Side-chain swaps in a minibinder against ribosomal protein bS6

A lone tryptophan sits among the strands of the binding site on bS6, a small ribosomal subunit protein from Bacteroidota. The site also offers aliphatic and charged side chains, and a loop bearing aromatic rings. The binder is a helical protein of 81 residues. All structures here are computed, and every effect on binding is a prediction drawn from them, not a measurement.

Target sequence: MLKHYENIIIITPILSDDQAKETAKEYENYIMQKKGKMIHQEHWGLKKFAYPIQKKQSGCYHLFEFLFNSDLVSDLELKLRQDERVLRFLTIKLNKYGIEYAERRRKKFLKKDEEL

Starting binder sequence: SIEEEKEEIYKTTLSLLESEIKKAKKEGKEGSAEHNKAVRRILAIFYLLVDEKKYLRELKKKLGNKSNVVKNIIDQILAFN

This is the structural model for those sequences.
């Protein structure tokens, strides 16, 4: 029933980096409230655009990797579209290759910690 | 112009995908999750910047017969967006 998704959001540069992380936390909480499961997150931070997007020259990127009910993805995307703090977003459903890679990367990080 | 910048981003993206496809073939990793992620991230960043489906369709036209991974990920993006 739950499917594996990757979601990248671009948060307005008007927000500080800490405020952008708070925005990302709100979406993490939303995903969990809808009985999803957070797998991984990456905060890429502020990056310049090659051209203005919504009159902004930059944006703060955040990546979510999560399990979620596929029937609820449209509601998540509607929430993102209506959020004035979010300039752009993209959702990709991960296939078995993408899931396998994510699992290998997590296990590799854990093994590094054990070697010390 | 905005359209000229989008075309330049498109050309850069095409070049990055061709390089990644060539690298994966050379290393025998075309079926790997690592290659899948690399292609996925390049395409996602492109479409986040250039949010026009015509460019994804053109990338699929140019690269789809060279890489099933590129073809399949473009289809996944188009199915949601």
């Amino acid at each position: 029933m739950l499917k594996h998704y990757e979601n990248i959001i671009i948060i307005t540069p008007i927000l500080s980096d800490d405020q952008a992380k708070e925005t990302a936390k709100e979406y993490e909480n939303y995903i969990m409230q809808k009985k999803g499961k957070m797998i991984h997150q990456e905060h890429w931070g502020l990056k310049k655009f090659a051209y203005p997007i919504q009159k902004k020259q930059s944006g703060c990127y955040h990546l979510f990797e999560f399990l979620f009910n596929s029937d609820l993805v449209s509601d998540l995307e509607l929430k993102l579209r209506q959020d004035e703090r979010v300039l752009r977003f993209l959702t990709i459903k991960l296939n078995k290759y993408g899931i396998e890679y994510a699992e290998r990367r997590r296990k590799k990080f854990l093994k590094k910690d054990e070697e010390l | 112009s905005i359209e000229e910048e989008k075309e330049e981003i498109y050309k850069t993206t095409l070049s990055l995908l061709e390089s990644e496809i060539k690298k994966a073939k050379k290393e025998g990793k075309e079926g790997s999750a690592e290659h899948n992620k690399a292609v996925r991230r390049i395409l996602a960043i492109f479409y986040l910047l250039v949010d026009e489906k015509k460019y994804l369709r053109e990338l699929k036209k140019k690269l789809g017969n060279k890489s099933n991974v590129v073809k399949n990920i473009i289809d996944q993006i188009l199915a949601f967006n």

Each mutant is compared with the working design, the best sequence up to that point.

In models of the complex, the N36K mutant binds less favorably than the starting design, which is retained. Binder Asn36, in helix 2, rests against target Tyr97. Lysine is longer and positively charged, but the mutant cannot be placed reliably, so the cause remains open.

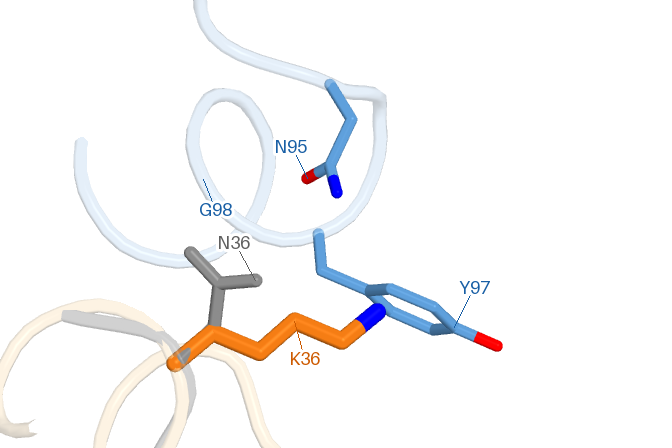
N36K near target Asn95, Tyr97 and Gly98, with the old side chain in gray, the new in orange and target residues in blue. The close-ups each come from a single predicted structure, whose polar contacts are dashed; some don't hold up in repeat predictions, and the text doesn't count them.

The predicted interface of A33P+K37I is about as good as that of the working design, and the pair is not adopted. In helix 2, proline keeps the alanine's contact with target Tyr101. Isoleucine joins it on that ring and removes a positive charge near target Arg105. Any benefit may be offset by proline's cost to the helix.

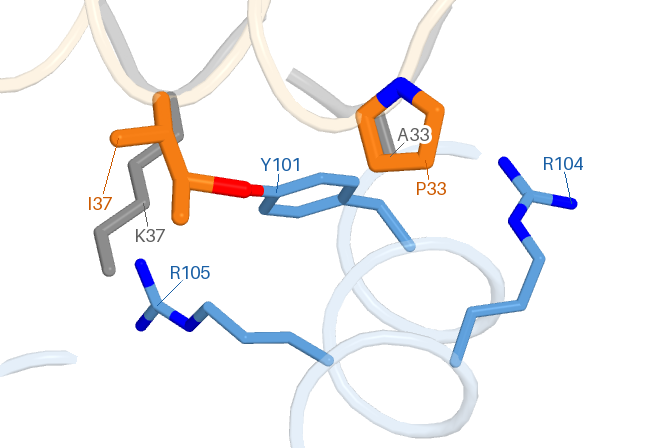
A33P+K37I beside target Tyr101, Arg104 and Arg105.

All told, A33K+L48G is expected to bind far more weakly and is set aside. In helix 2, binder Ala33 touches target Tyr101, while Leu48 nestles among target Ile8, Ile10, Arg88, Phe89 and Leu90. Glycine would vacate this largely hydrophobic patch and loosen the helix. That is a plausible cause, although the swaps are not separated and the mutant has no dependable pose.

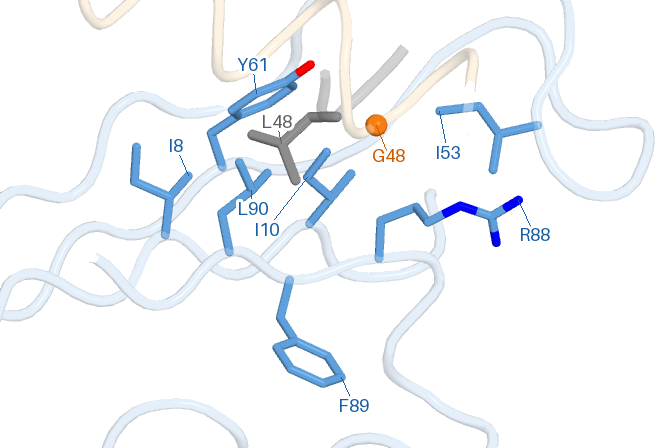
L48G among target Ile8, Ile10, Arg88, Phe89 and Leu90.

Modeled with the target, D51P+F80Y binds more favorably and becomes the working design. Both positions lie in binder loops. Proline gives up the aspartate's salt bridge to target Arg88 but still leans on that residue. The ring at position 80 moves from target Tyr5 and Lys93 to Val73, Glu77 and Thr91. A stiffer loop, a ring better suited to partly polar surroundings, or both could account for the gain.

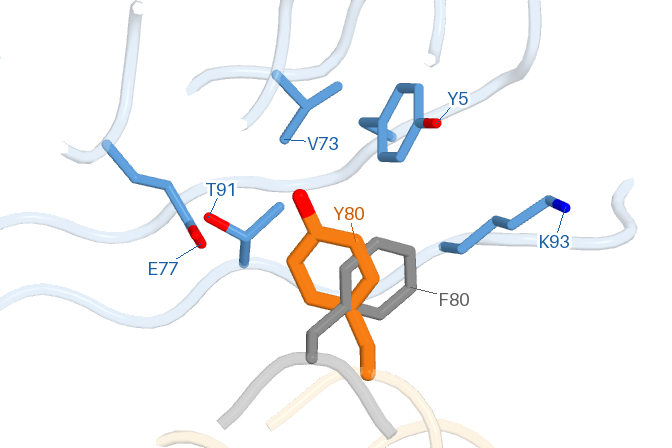
F80Y with target Tyr5, Val73, Glu77, Thr91 and Lys93.

For E5Y, the computed interface is likely worse, so the glutamate stays. Binder Glu5, in helix 1, lies against target Tyr51. A bulky ring may fit there less easily than a flexible chain, though the mutant's placement is too uncertain to show this.

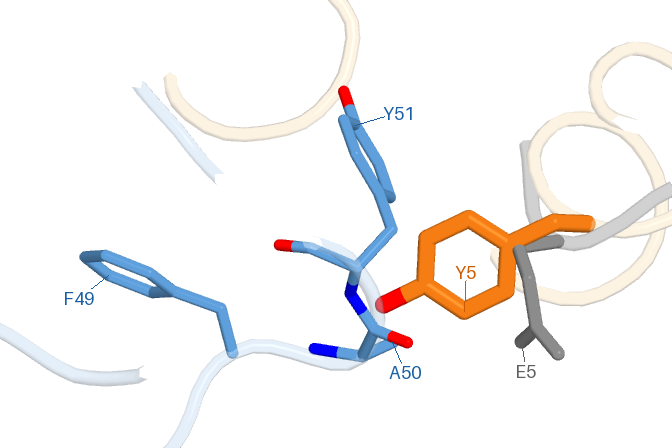
E5Y beside target Phe49, Ala50 and Tyr51.

Overall, Q76Y+Y80K is predicted to bind more strongly, and both swaps are carried forward. In helix 4, Gln76 only grazes the target, whereas tyrosine settles against its Ile92 and Lys93. Binder Lys80 trades aromatic packing for a salt bridge with target Glu77 and a hydrogen bond to the backbone of target Thr91. The binder shifts, and its Asn81 loses a bond to that same backbone. Added packing and charge pairing may both contribute.

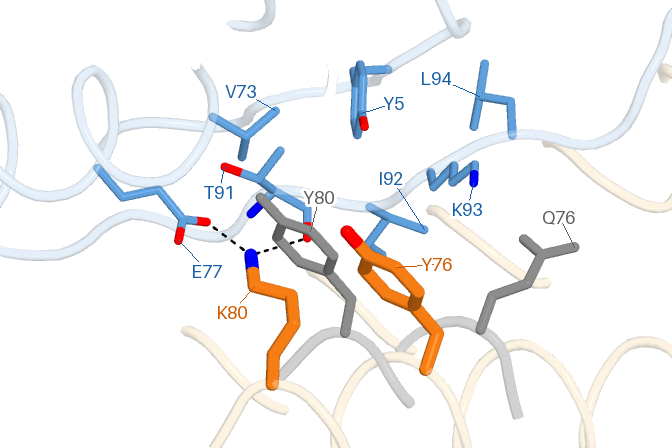
Q76Y+Y80K with target Glu77, Thr91, Ile92 and Lys93.

In the modeled complex, V50F+Y76R binds far less favorably and is dropped. Phenylalanine in the binder loop meets target Tyr51, which valine scarcely reaches. Arg76 gives up the tyrosine's packing, instead touching target Asn95 and hydrogen bonding to the backbone of target Lys93. As the pose changes, binder Leu49 gains target Ile53, but binder Lys6 leaves target Tyr51 and Lys80 loses its salt bridge. The losses seem to outweigh the gains, though neither swap can be blamed alone.

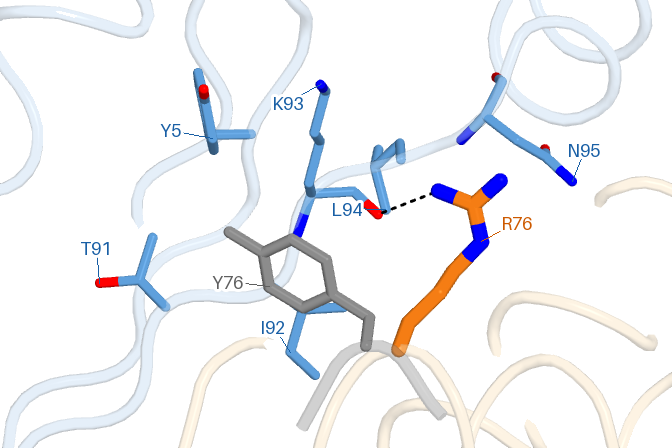
Y76R alongside target Ile92, Lys93, Leu94 and Asn95.

The interface predicted for R40K is far worse, and arginine is retained. From helix 2, binder Arg40 forms a salt bridge with target Glu6 and lies across target Ile92 and Leu94. The mutant yields no trustworthy pose. Since lysine preserves the charge, the position probably depends on arginine's reach and its flat, hydrogen-bonding guanidinium group.

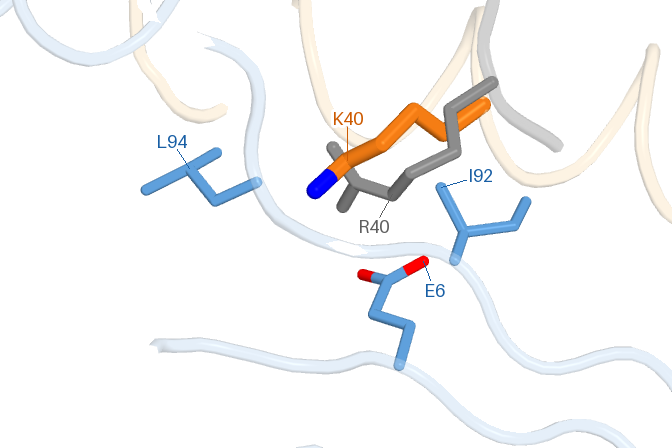
R40K with target Glu6, Ile92 and Leu94.

R41P is expected to bind much more weakly and is also discarded. Binder Arg41 pairs with target Glu6 and Glu42 while resting on Leu63 and the site's tryptophan, Trp44. Proline can supply neither the charge nor the reach, and it may distort helix 2. Without a reliable model, these effects cannot be told apart.

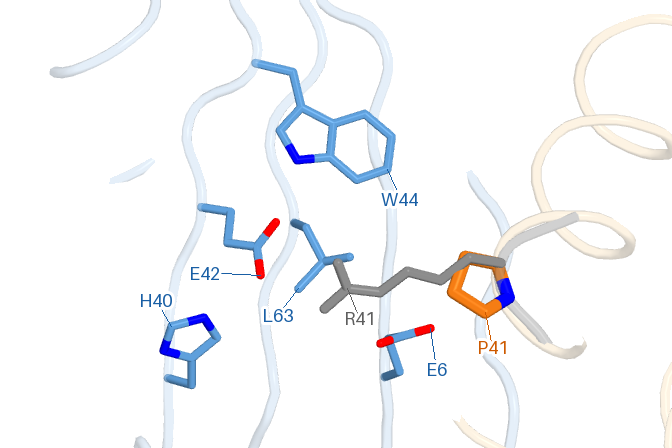
R41P facing target Glu6, Glu42, Trp44 and Leu63.

When modeled, Y47L binds far less favorably, so the tyrosine remains. Binder Tyr47, in helix 2, covers target Leu90. Leucine is also hydrophobic, which suggests that the ring's breadth or shape matters, although the mutant's contacts are unresolved.

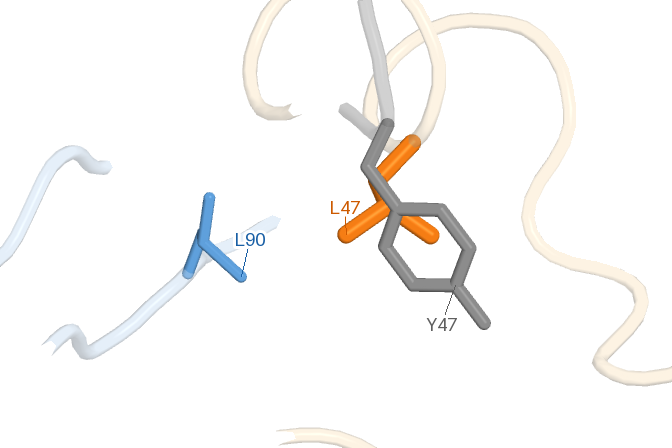
Y47L next to target Leu90.

The computed interface of Y76F+K80E is much poorer, and neither swap is kept. Phenylalanine preserves the packing against target Ile92 and Lys93. Glu80, however, makes no lasting contact, forfeiting the lysine's links to target Glu77 and Thr91. The binder moves, and a new salt bridge from its Lys37 to target Glu42 does not compensate. Charge reversal near Glu77 is the likelier cause, but the missing hydroxyl is not tested separately.

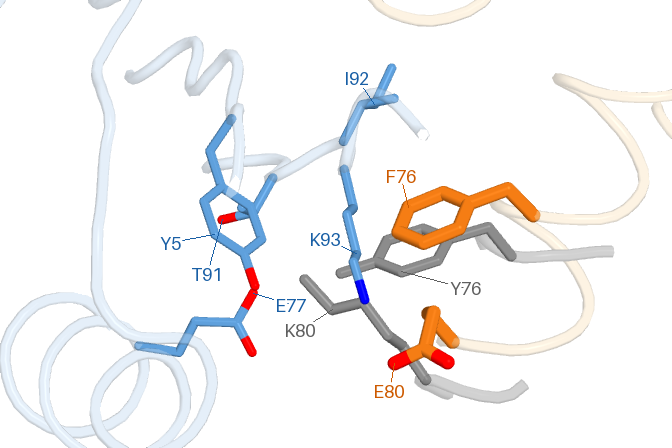
Y76F+K80E with target Glu77, Thr91, Ile92 and Lys93.

All told, I77L is predicted to bind far more strongly and becomes the working design. Either side chain at this helix 4 position contacts target Leu90 and Ile92. The pose adjusts, however, bringing binder Glu5 onto target Ala50 and binder Lys80 onto target Leu90. Leucine branches farther from the backbone and suits helices better, so it may let the whole binder seat more closely.

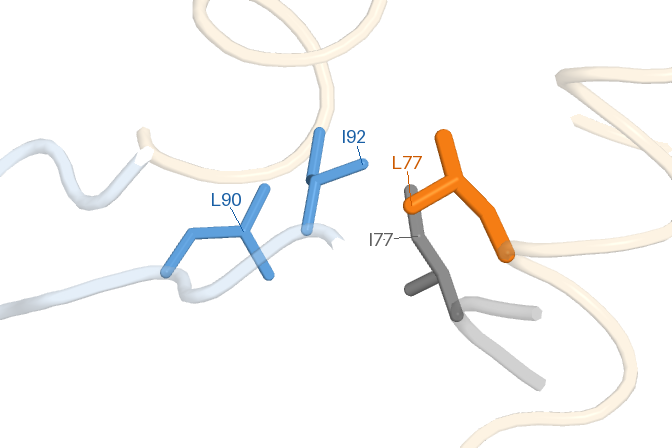
I77L against target Leu90 and Ile92.

In models of the complex, K6R binds far less favorably and is not retained. Arginine in helix 1 still touches target Tyr51, as lysine does. Elsewhere, binder Pro51 parts from target Arg88, and binder Leu77 from target Ile92. The larger group may disturb the overall fit, but the local contacts do not explain so large a loss.

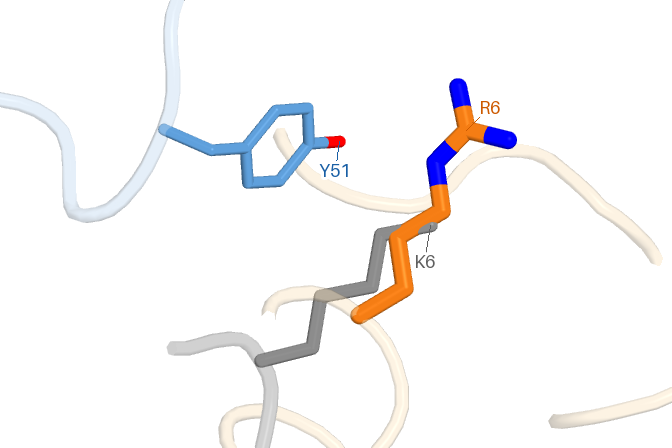
K6R beside target Tyr51.

The predicted interface of E5K is likely better, and the swap joins the working design. Lysine keeps this helix 1 position against target Tyr51 but loses the glutamate's contact with target Ala50. The contacts therefore do not explain the gain, although a positive charge may suit the neighboring aromatic ring better.

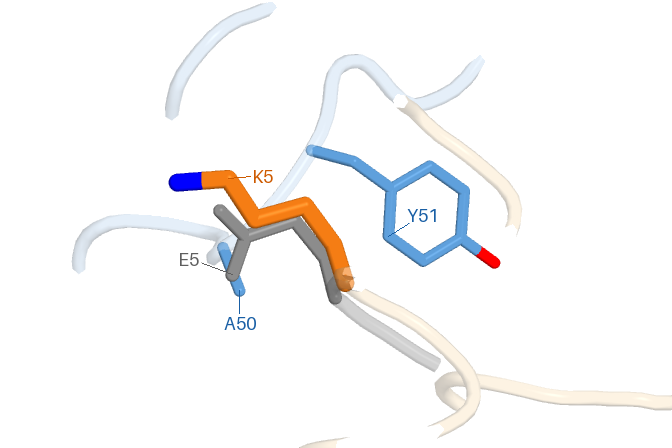
E5K beside target Ala50 and Tyr51.

On balance, G31D is expected to bind about equally well, and glycine stays. Neither residue holds a contact with the target from this binder loop, which probably explains why the added charge matters little.

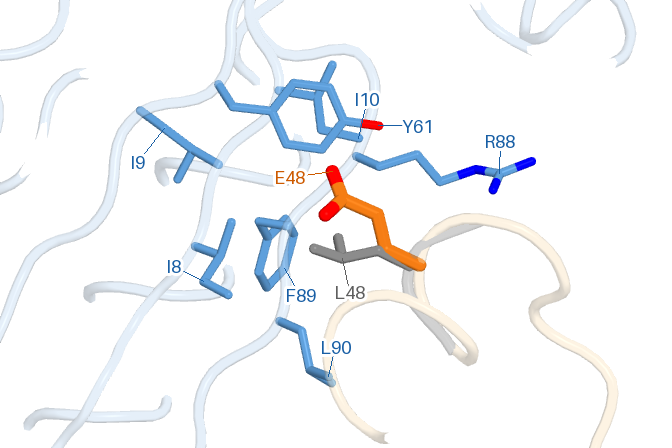
L48E among target Ile8, Ile10, Arg88, Phe89 and Leu90.



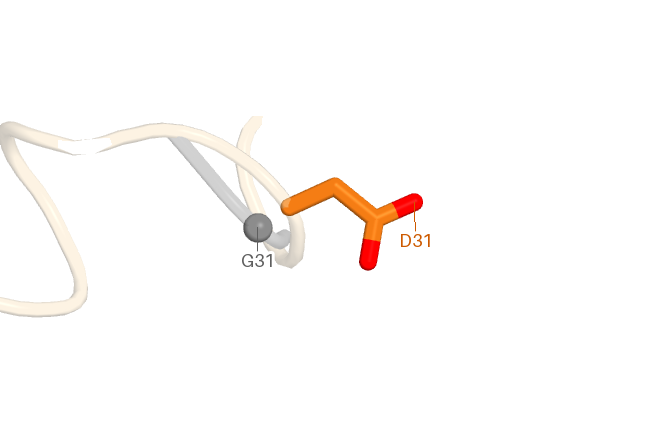
G31D, with no target residue near enough to be drawn.

The computed interface of A33E+L48E is far worse, leaving the working design unchanged. Binder Ala33 now only brushes target Glu103, while Leu48 still occupies the patch around target Ile8 and Ile10. No reliable pose emerges. Burying a carboxylate at position 48 is the probable cost, though repulsion from Glu103 could add to it.

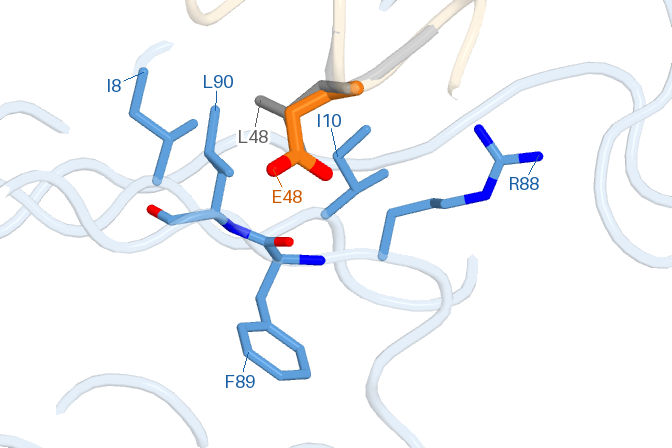
L48E facing target Ile8, Ile10, Arg88, Phe89 and Leu90.

The best design overall carries E5K+D51P+Q76Y+I77L+F80K and is predicted to bind far better than the start, with a confidently modeled interface.

Final binder sequence: SIEEKKEEIYKTTLSLLESEIKKAKKEGKEGSAEHNKAVRRILAIFYLLVPEKKYLRELKKKLGNKSNVVKNIIDYLLAKN

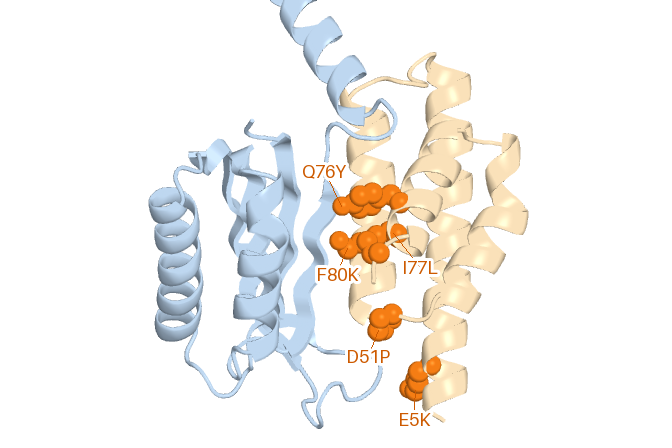
The final complex, with the target in pale blue, the binder in pale orange and side chains that differ from the start as orange spheres.

One further mutant belongs between E5K and G31D in the series. Modeled against that same working design, R41N+L48E binds far less favorably and is discarded. It cannot be placed with confidence, but asparagine lacks the charge and length with which binder Arg41 reaches target Glu6 and Glu42, and glutamate would put a charge into the patch that binder Leu48 fills. Either helix 2 swap could be responsible.

The predictions favor an interface built on binder helix 2: arginines at 40 and 41 for the target's acidic Glu6 and Glu42, tyrosine at 47 over target Leu90, and leucine at 48 beside target Ile8 and Ile10. Toward the binder's end, they favor leucine at 77, along with tyrosine at 76 on target Ile92 and Lys93 and lysine at 80 opposite target Glu77. Lysines at binder positions 5 and 6 suit target Tyr51, and binder Pro51 sits acceptably on target Arg88. Support for positions 48, 51, 76 and 80 comes only from paired swaps. The models disfavor glycine or an acid at 48, an acid at 80, proline at 41 and tyrosine at 5, and even exchanging lysine and arginine at 6 or 40 carries a large predicted cost.